Researcher: The target is an HMA domain-containing protein from unclassified Actinomycetota, possibly just one domain of it.

Target sequence: MDAVHIRTHGLEDDECAARVEMSICHLDGVASVIAVKSLDITSVLYFEDRVAPEDLLRAVRDAGFDAEIVRPEALAVAS

Starting antibody Fv, numbered sequentially along each chain: VH: QVQLVQSGAEVKKPGASVKVSCETSGYTFTDHSISWVRQAPGHGLEWMGWINPNNGDTNYAQKLQGRVTMTTDTSTSTAYMELRSLRSDDTAVYYCARSEKYSLLMGYWGQGTLVTVSS VL: DIQMTQSPSSVSASVGDRVTITCRASQGIFPYFAWFQHKPGKAPKLLIYAADELQSGVPSRFSGSGSGTDFTLTISSLQPEDFATYYCQQLESSPFTFGQGTRLEIK

Modelled complex:
């Protein structure tokens, strides 16, 4: 099981976050999804033998958000 | 109101098995994963694993793989954790916890079940 | 396995003090990171997730920050009910390890 972090542009409110989470949560092989509004990040835990990061990225984009995969070290939490 | 109510304390001998129940109420049981965490006396929290009651997916801590089984019964909204081949270092308080929304964040917890393994 | 190292192991402080507890991961874990409060005889309580998001019902004196490998929990004005052990947890990679805990004692 692996993690992927997807920069998700425009996570402005709870409805946006819920829409992204709903687009991913029922995909086979997804264990956890959280859309973090303050960071414009959607983080997904998944079984790598059942779903690919590219499929998750496509689901975010199909929900209507510009998105790209980012590495954990590249992100800073602003205080 | 979300509640997780666990089964009572147990005393076991080494080599036995224990099955702890976690009866849930106040939400749709199949919408949230259940995680299990334990704390041995004098130690910190240890994550054991989770189960998704909607599809039966599980993930166990590797050190427990082969000894632990997590199951659910949707008709009673109850999760179970069974630990086999008990050792004295399995003495701990065992907690169940319900996830938040679609994540594995443990937002709601049961009261804990003390399992004592002694010769 | 990802190691989670908390610092300090214990802290003694007075009511009204500002307290900071740190957690260091052996590799990047952003944003799958949480803080828990654990009082004797009670279940653990989720305080903060995603490094800085306050769980519903948690007092605003609790805050979190950090990214990558270094994370902090801050209590801006310590209250008597904040006496507890605090744990960080990573949810980046199974097993989803906790830190060893920080015991907060009130003078």
């Amino acid at each position: 099981m692996d993690a992927v972090h997807i920069r998700t542009h425009g996570l402005e409110d709870d409805e946006c976050a819920a829409r992204v989470e709903m687009s991913i949560c029922h995909l086979d092989g997804v264990a956890s999804v959280i859309a973090v509004k303050s960071l414009d990040i959607t983080s997904v835990l998944y079984f790598e033998d059942r779903v690919a990061p590219e499929d998750l990225l496509r689901a975010v984009r199909d929900a209507g958000f510009d998105a790209e995969i980012v590495r954990p070290e590249a992100l800073a939490v602003a205080s | 109101q979300v509640q997780l109510v666990q089964s009572g304390a147990e005393v076991k001998k080494p080599g036995a098995s224990v099955k702890v129940s976690c009866e849930t109420s106040g939400y749709t049981f199949t919408d949230h994963s259940i995680s299990w965490v334990r704390q041995a006396p004098g130690h910190g929290l240890e994550w054991m694993g989770w189960i998704n009651p909607n599809n039966g997916d599980t993930n166990y801590a590797q050190k427990l793989q082969g000894r632990v089984t997590m199951t659910t019964d949707t008709s009673t909204s109850t999760a179970y954790m069974e630990l086999r081949s008990l050792r004295s270092d399995d003495t701990a308080v065992y907690y169940c916890a319900r996830s938040e929304k679609y994540s594995l964040l443990m937002g709601y917890w049961g009261q804990g079940t003390l399992v004592t393994v002694s010769s | 396995d990802i190691q989670m190292t908390q610092s300090p192991s214990s802290v003694s402080a007075s009511v009204g003090d500002r307290v900071t507890i740190t957690c260091r991961a052996s590799q990047g874990i952003f944003p799958y990171f949480a803080w828990f409060q654990h009082k004797p005889g009670k279940a653990p309580k989720l305080l903060i997730y995603a490094a800085d998001e306050l769980q519903s019902g948690v007092p605003s004196r609790f805050s979190g920050s950090g990214s990558g490998t270094d994370f902090t929990l801050t209590i801006s004005s310590l209250q008597p009910e904040d006496f507890a052990t605090y744990y960080c947890q990573q949810l980046e990679s199974s097993p989803f390890t906790f830190g060893q805990g920080t015991r907060l004692e009130i003078k």

Modeller: All structures and outcomes here are computed predictions, with no experimental check.

Researcher: What does heavy Y102L with light S94V do?

Modeller: The mutant is predicted to bind far more weakly. In CDR-H3, heavy Y102 lies against target E21, M22 and C25 and forms a backbone hydrogen bond with V33. Leucine keeps all but M22. Light 94 only grazes target M1 either way, while light Y32 loses its bond to the target S32 backbone. Neither mutation can be singled out.

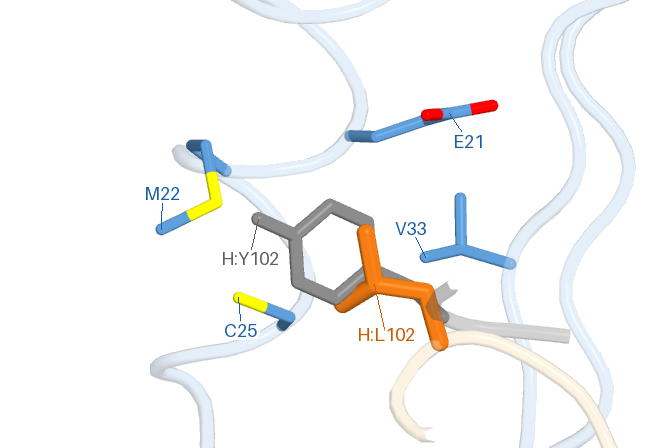
Heavy Y102L beside target E21, M22, C25 and V33, with the old side chain gray, the new one orange and the target's residues blue. Each close-up shows one of several predicted models, with close polar atoms joined by dashes; the text goes by what most predictions agree on, which may be fewer bonds.

Researcher: And heavy K101W with light E53D?

Modeller: It underperforms badly in silico. Heavy 101 has no stable target contact as lysine or tryptophan. Light E53, in CDR-L2, hydrogen-bonds to target S38, but the shorter aspartate apparently cannot reach. Light A50 also leaves target V36, though the tryptophan may share the blame.

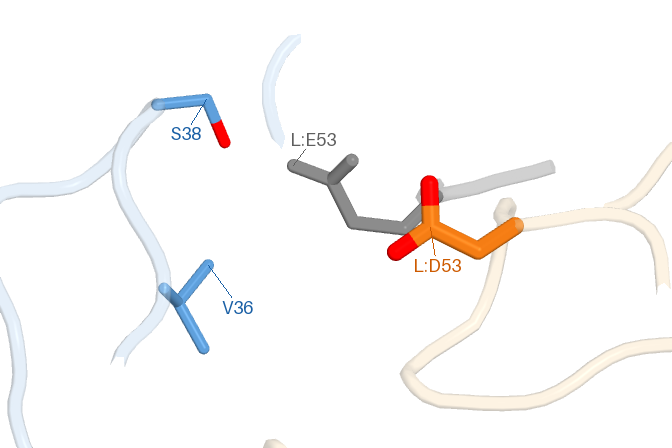
Light E53D with target V36 and S38.

Researcher: How about heavy N59M with light F30M?

Modeller: Together they are predicted to be harmless, with no gain. Heavy M59 settles against target M1, which asparagine only brushed, and CDR-L3 gains hydrogen bonds to target M1, D2 and A3. Light F30 covers target L39, L75 and V77, whereas methionine keeps only L75. Gains and losses may cancel, and the starting design stays.

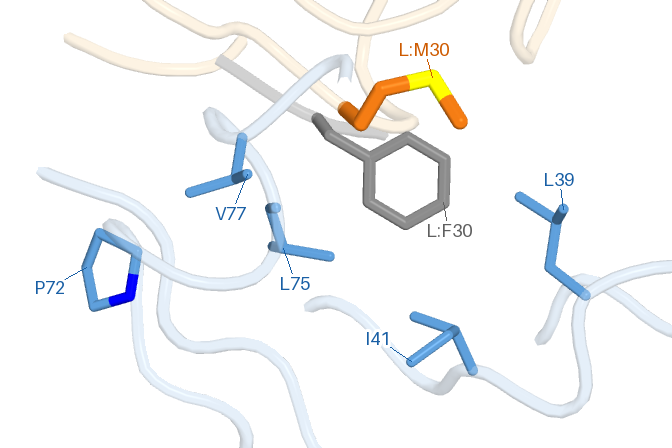
Light F30M among target L39, I41, P72, L75 and V77.

Researcher: What about heavy S103K with light G28S/L91Y?

Modeller: By the model, this mutant is much less likely to bind. Heavy K103 adds a salt bridge to target E21, and both it and light Y91 meet target I34, replacing glancing contacts. Light 28 stays marginal. However, light Y32 loses its bond to the target S32 backbone and light F96 leaves target L45. The larger side chains may crowd their neighbours.

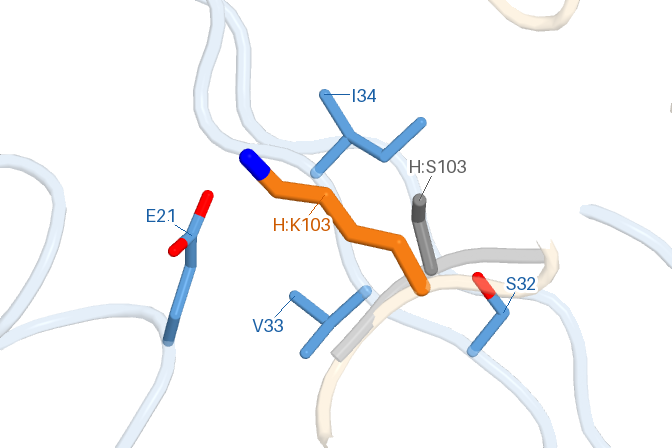
Heavy S103K with target E21, S32, V33 and I34.

Researcher: What happens with heavy N59Y/L104D and light E92D?

Modeller: Predicted binding is far weaker, although heavy Y59 gains target M1 and F47. Heavy D104 keeps the backbone bond to target S32 but loses leucine's packing there. Light D92 still bonds to target H5 but leaves A3, and light E53 loses target S38. Burying a charge at heavy 104 is one plausible cost.

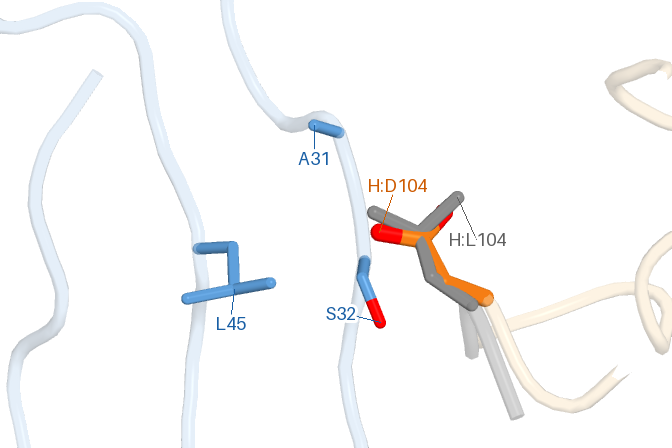
Heavy L104D near target A31, S32 and L45.

Researcher: And heavy D57E with light E53N/E92W?

Modeller: The combination is predicted to be harmful. Heavy D57's salt bridge to target R50 disappears despite the conserved charge, and light N53 lacks the bond to target S38. Light W92 trades a hydrogen bond with target H5 for contact with L45. The pose shifts, and heavy W50 leaves target A31 and F47, so individual effects are hard to separate.

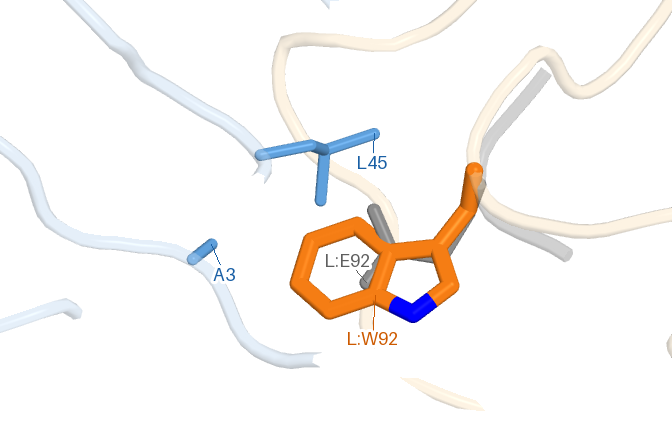
Light E92W with target A3 and L45, the old binder overlaid on the new pose.

Researcher: How does heavy Y102W with light A50S/A51S fare?

Modeller: It performs about the same in silico and is not kept. Tryptophan reproduces tyrosine's contacts, so heavy 102 seems to have room for a larger ring. Light S50 loosens alanine's contact with hydrophobic target V36, light S51 makes no lasting contact, and light E53 loses target S38, all without a net cost.

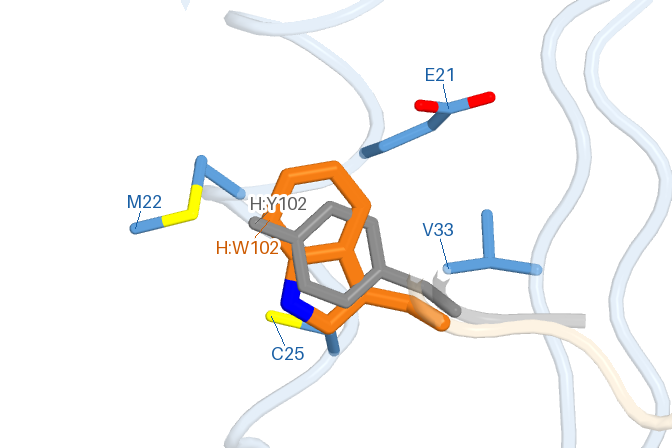
Heavy Y102W against target E21, M22, C25 and V33.

Researcher: What does light P31H do?

Modeller: It is predicted to bind more tightly and becomes the best design so far. In CDR-L1, proline sits against target H5, V36 and S43, whereas histidine reaches L39. Light F30 exchanges target V77 for H5 and I41, and light Y32 gives up its bonds to the target backbone. Removing the rigid proline may let the loop settle better.

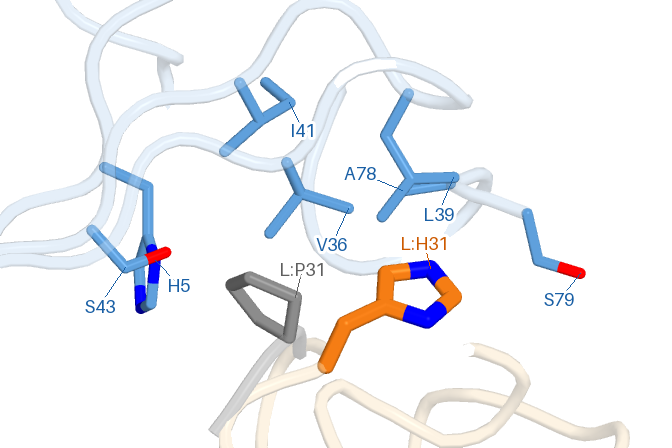
Light P31H with target H5, V36, L39, I41, S43, A78 and S79.

Researcher: On that background, what about heavy Y102N/L104F with light F30S?

Modeller: The model makes it much less likely to bind. Heavy N102 keeps target C25 and V33 but loses E21 and M22. Heavy F104 spreads across target M1, A31, S32 and L45, without leucine's backbone bond. Light S30 bonds to target H5 but gives up I41 and L75. The pose shifts, and a salt bridge from heavy K101 to target E21 breaks. Bulk at heavy 104 or lost hydrophobic cover at light 30 could be responsible.

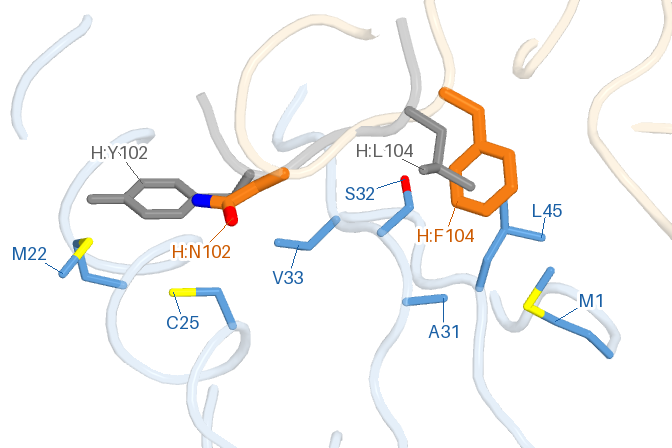
Heavy Y102N/L104F with target M1, M22, C25, A31, S32, V33 and L45.

Researcher: And heavy E100L/L105I with light F33L?

Modeller: This mutant outperforms the best design so far in silico and replaces it. Heavy 100 and light 33 have no stable target contact before or after, and heavy 105 just skims target I34. Light F30 exchanges target I41 for P72, and heavy Y102 leaves target E21. These contacts do not explain the gain, which might come from better support of the loops.

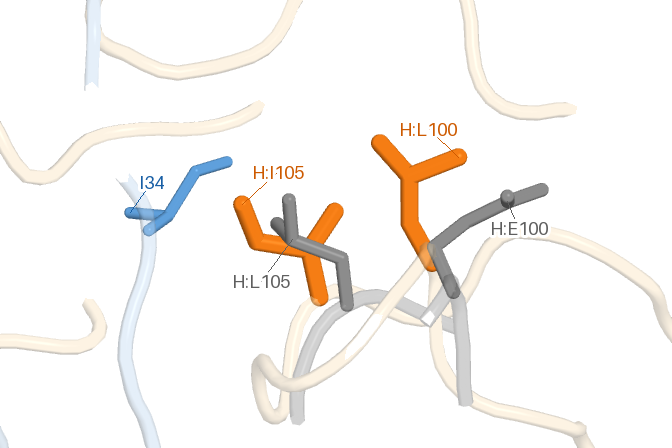
Heavy L105I and E100L with target I34.

Researcher: What does heavy Y102N do alone?

Modeller: It is predicted to be harmless, but no improvement, so tyrosine stays. Asparagine loses target M22, keeps C25 and the V33 backbone bond, and adds a hydrogen bond to E21. On this background the ring looks dispensable, which suggests the earlier mutant carrying Y102N suffered from its other mutations.

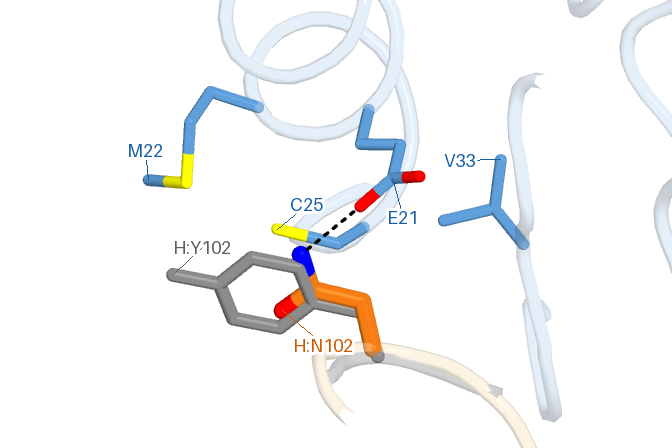
Heavy Y102N beside target E21, M22, C25 and V33.

Researcher: How about light Y32M/D52S?

Modeller: The pair is predicted to be helpful and is carried forward. Light Y32 contacts target H5, I34, S43 and L45 and hydrogen-bonds to S32, while methionine keeps only H5 and S43. Light 52 remains at the fringe of target S38. With contacts lost, the reason is unclear. A flexible side chain may fit more easily, or removing a negative charge may suit this acidic target.

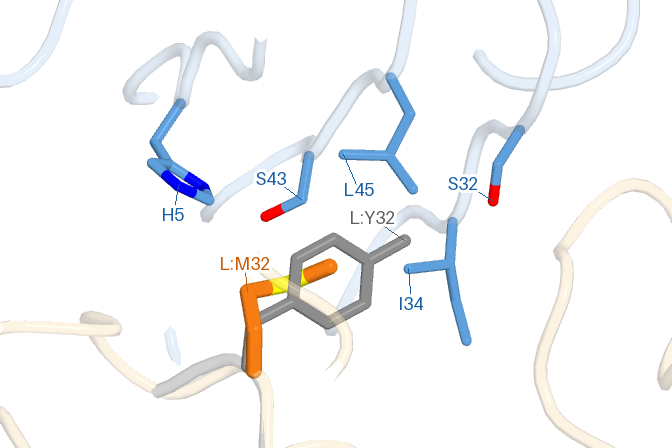
Light Y32M with target H5, S32, I34, S43 and L45.

Researcher: What about heavy L104Y with light H31L?

Modeller: It is predicted to bind more weakly. Heavy Y104 keeps the bond to target S32 and adds L45 and A31, hydrogen-bonding to the latter's backbone. In the best design so far, light H31 touches target H5, L39 and I41 and bonds to S43, but leucine only brushes L39. Either that loss or the bulkier ring could account for the drop.

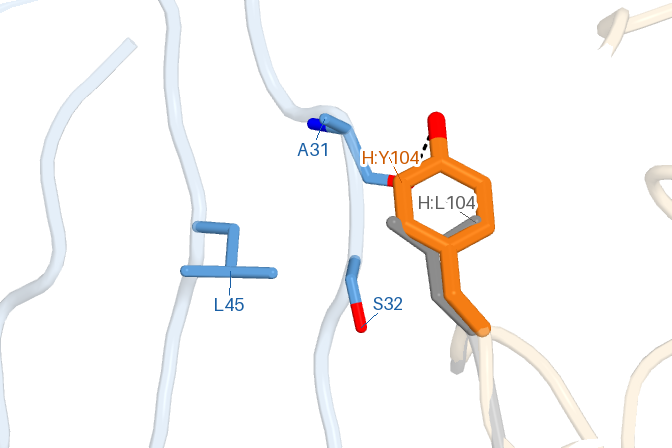
Heavy L104Y near target A31, S32 and L45.

Researcher: And light L91T?

Modeller: Predicted binding is essentially unchanged, and leucine stays. Both side chains hardly reach target L45, so this CDR-L3 position seems to tolerate a smaller, more polar residue.

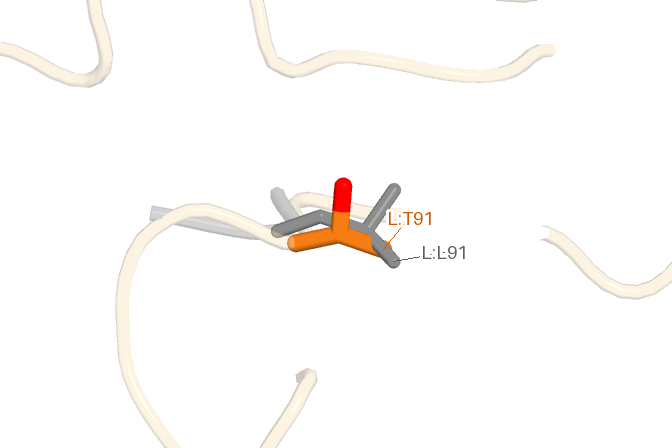
Light L91T, with no target residue close enough to be drawn.

Researcher: What comes of heavy D57S/T58K/Y102V?

Modeller: By the model it is about as likely to bind, and it is not adopted. Heavy S57 loses the salt bridge to target R50, and heavy 58 stays peripheral to target F47. Heavy V102 swaps target M22 for E21 while keeping C25 and the V33 backbone bond. Neither the bridge nor the ring appears essential, unless the mutations compensate for each other.

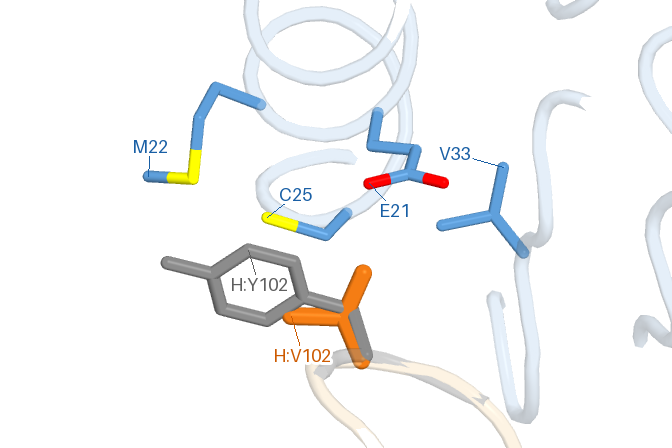
Heavy Y102V with target E21, M22, C25 and V33.

Researcher: How does light H31I/S94E compare?

Modeller: It is level in silico, so the best design so far stands. Light I31 keeps target L39 but loses H5, I41 and the bond to S43. Light E94 rests against target M1, which serine hardly reached. That may offset the loss, or histidine's extra contacts may matter little.

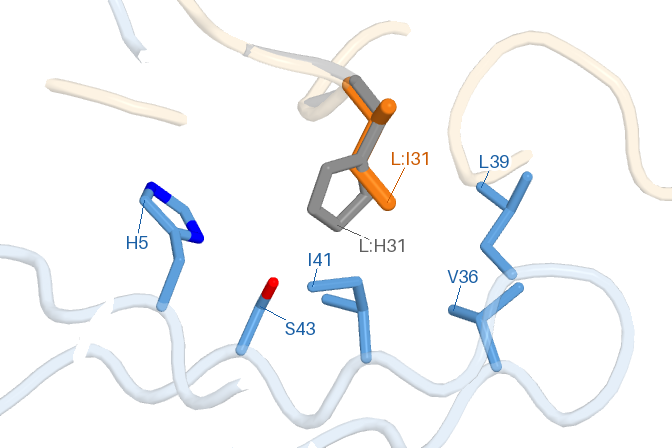
Light H31I among target H5, V36, L39, I41 and S43.

Researcher: And light E53Y?

Modeller: It is predicted to be neutral and is not kept. Tyrosine retains glutamate's contact with target V36 and hydrogen bond to S38, and adds bonds to the K37 and S38 backbone. Meanwhile light H31 leaves target H5 and light A50 leaves target V36, perhaps cancelling the benefit.

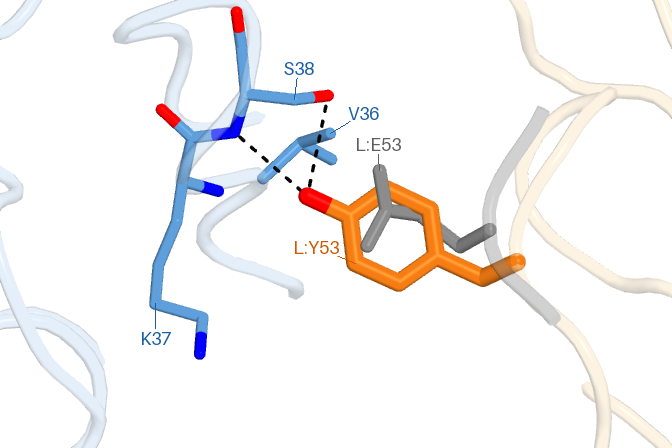
Light E53Y with target V36, K37 and S38.

Researcher: Which design is best overall?

Modeller: The one carrying heavy E100L/L105I and light P31H/Y32M/F33L/D52S. It is predicted to bind far more tightly than the start, with a confidently modelled interface.

Its sequence is: VH: QVQLVQSGAEVKKPGASVKVSCETSGYTFTDHSISWVRQAPGHGLEWMGWINPNNGDTNYAQKLQGRVTMTTDTSTSTAYMELRSLRSDDTAVYYCARSLKYSLIMGYWGQGTLVTVSS VL: DIQMTQSPSSVSASVGDRVTITCRASQGIFHMLAWFQHKPGKAPKLLIYAASELQSGVPSRFSGSGSGTDFTLTISSLQPEDFATYYCQQLESSPFTFGQGTRLEIK

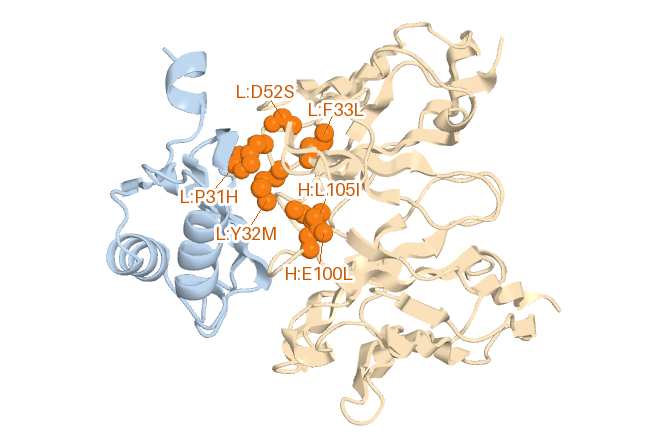
The whole final complex, with the target pale blue, the binder pale orange and side chains that differ from the start as orange spheres.

Researcher: What does this target want from a binder?

Modeller: The predictions favor covering its strands, with CDR-H3 hydrogen-bonded along one edge. The backbone of heavy 102 pairs with target V33 and that of heavy L104 bonds to target S32. Heavy 102 accepts tyrosine, tryptophan, asparagine or valine in suitable backgrounds. Leucine looks safest at heavy 104, since every mutant with aspartate or an aromatic there underperforms, though always alongside other mutations.

In CDR-L1, they favor a sizeable hydrophobic residue at light 30, near target H5, V70 and P72, and histidine over proline at light 31, facing target L39, I41 and S43. That is the only gain traced to a single mutation. Light M32 with S52 is favored as a pair, and heavy L100/I105 with light L33 as a group.

Around these, heavy W50 covers target A31 and F47, light F96 covers M1 and L45, and light Y49 and A50 cover I34 and V36. Light 53 suits a long hydrogen-bonding side chain, glutamate or tyrosine, that reaches target S38, and light E92 bonds to target H5. Heavy K101 and D57 form salt bridges with target E21 and R50, though the latter seems optional.

The predictions argue against combinations that shift the pose, and against adding bulk at heavy 103 or 104 just to gain contacts, since a fuller interface often fares no better in the model.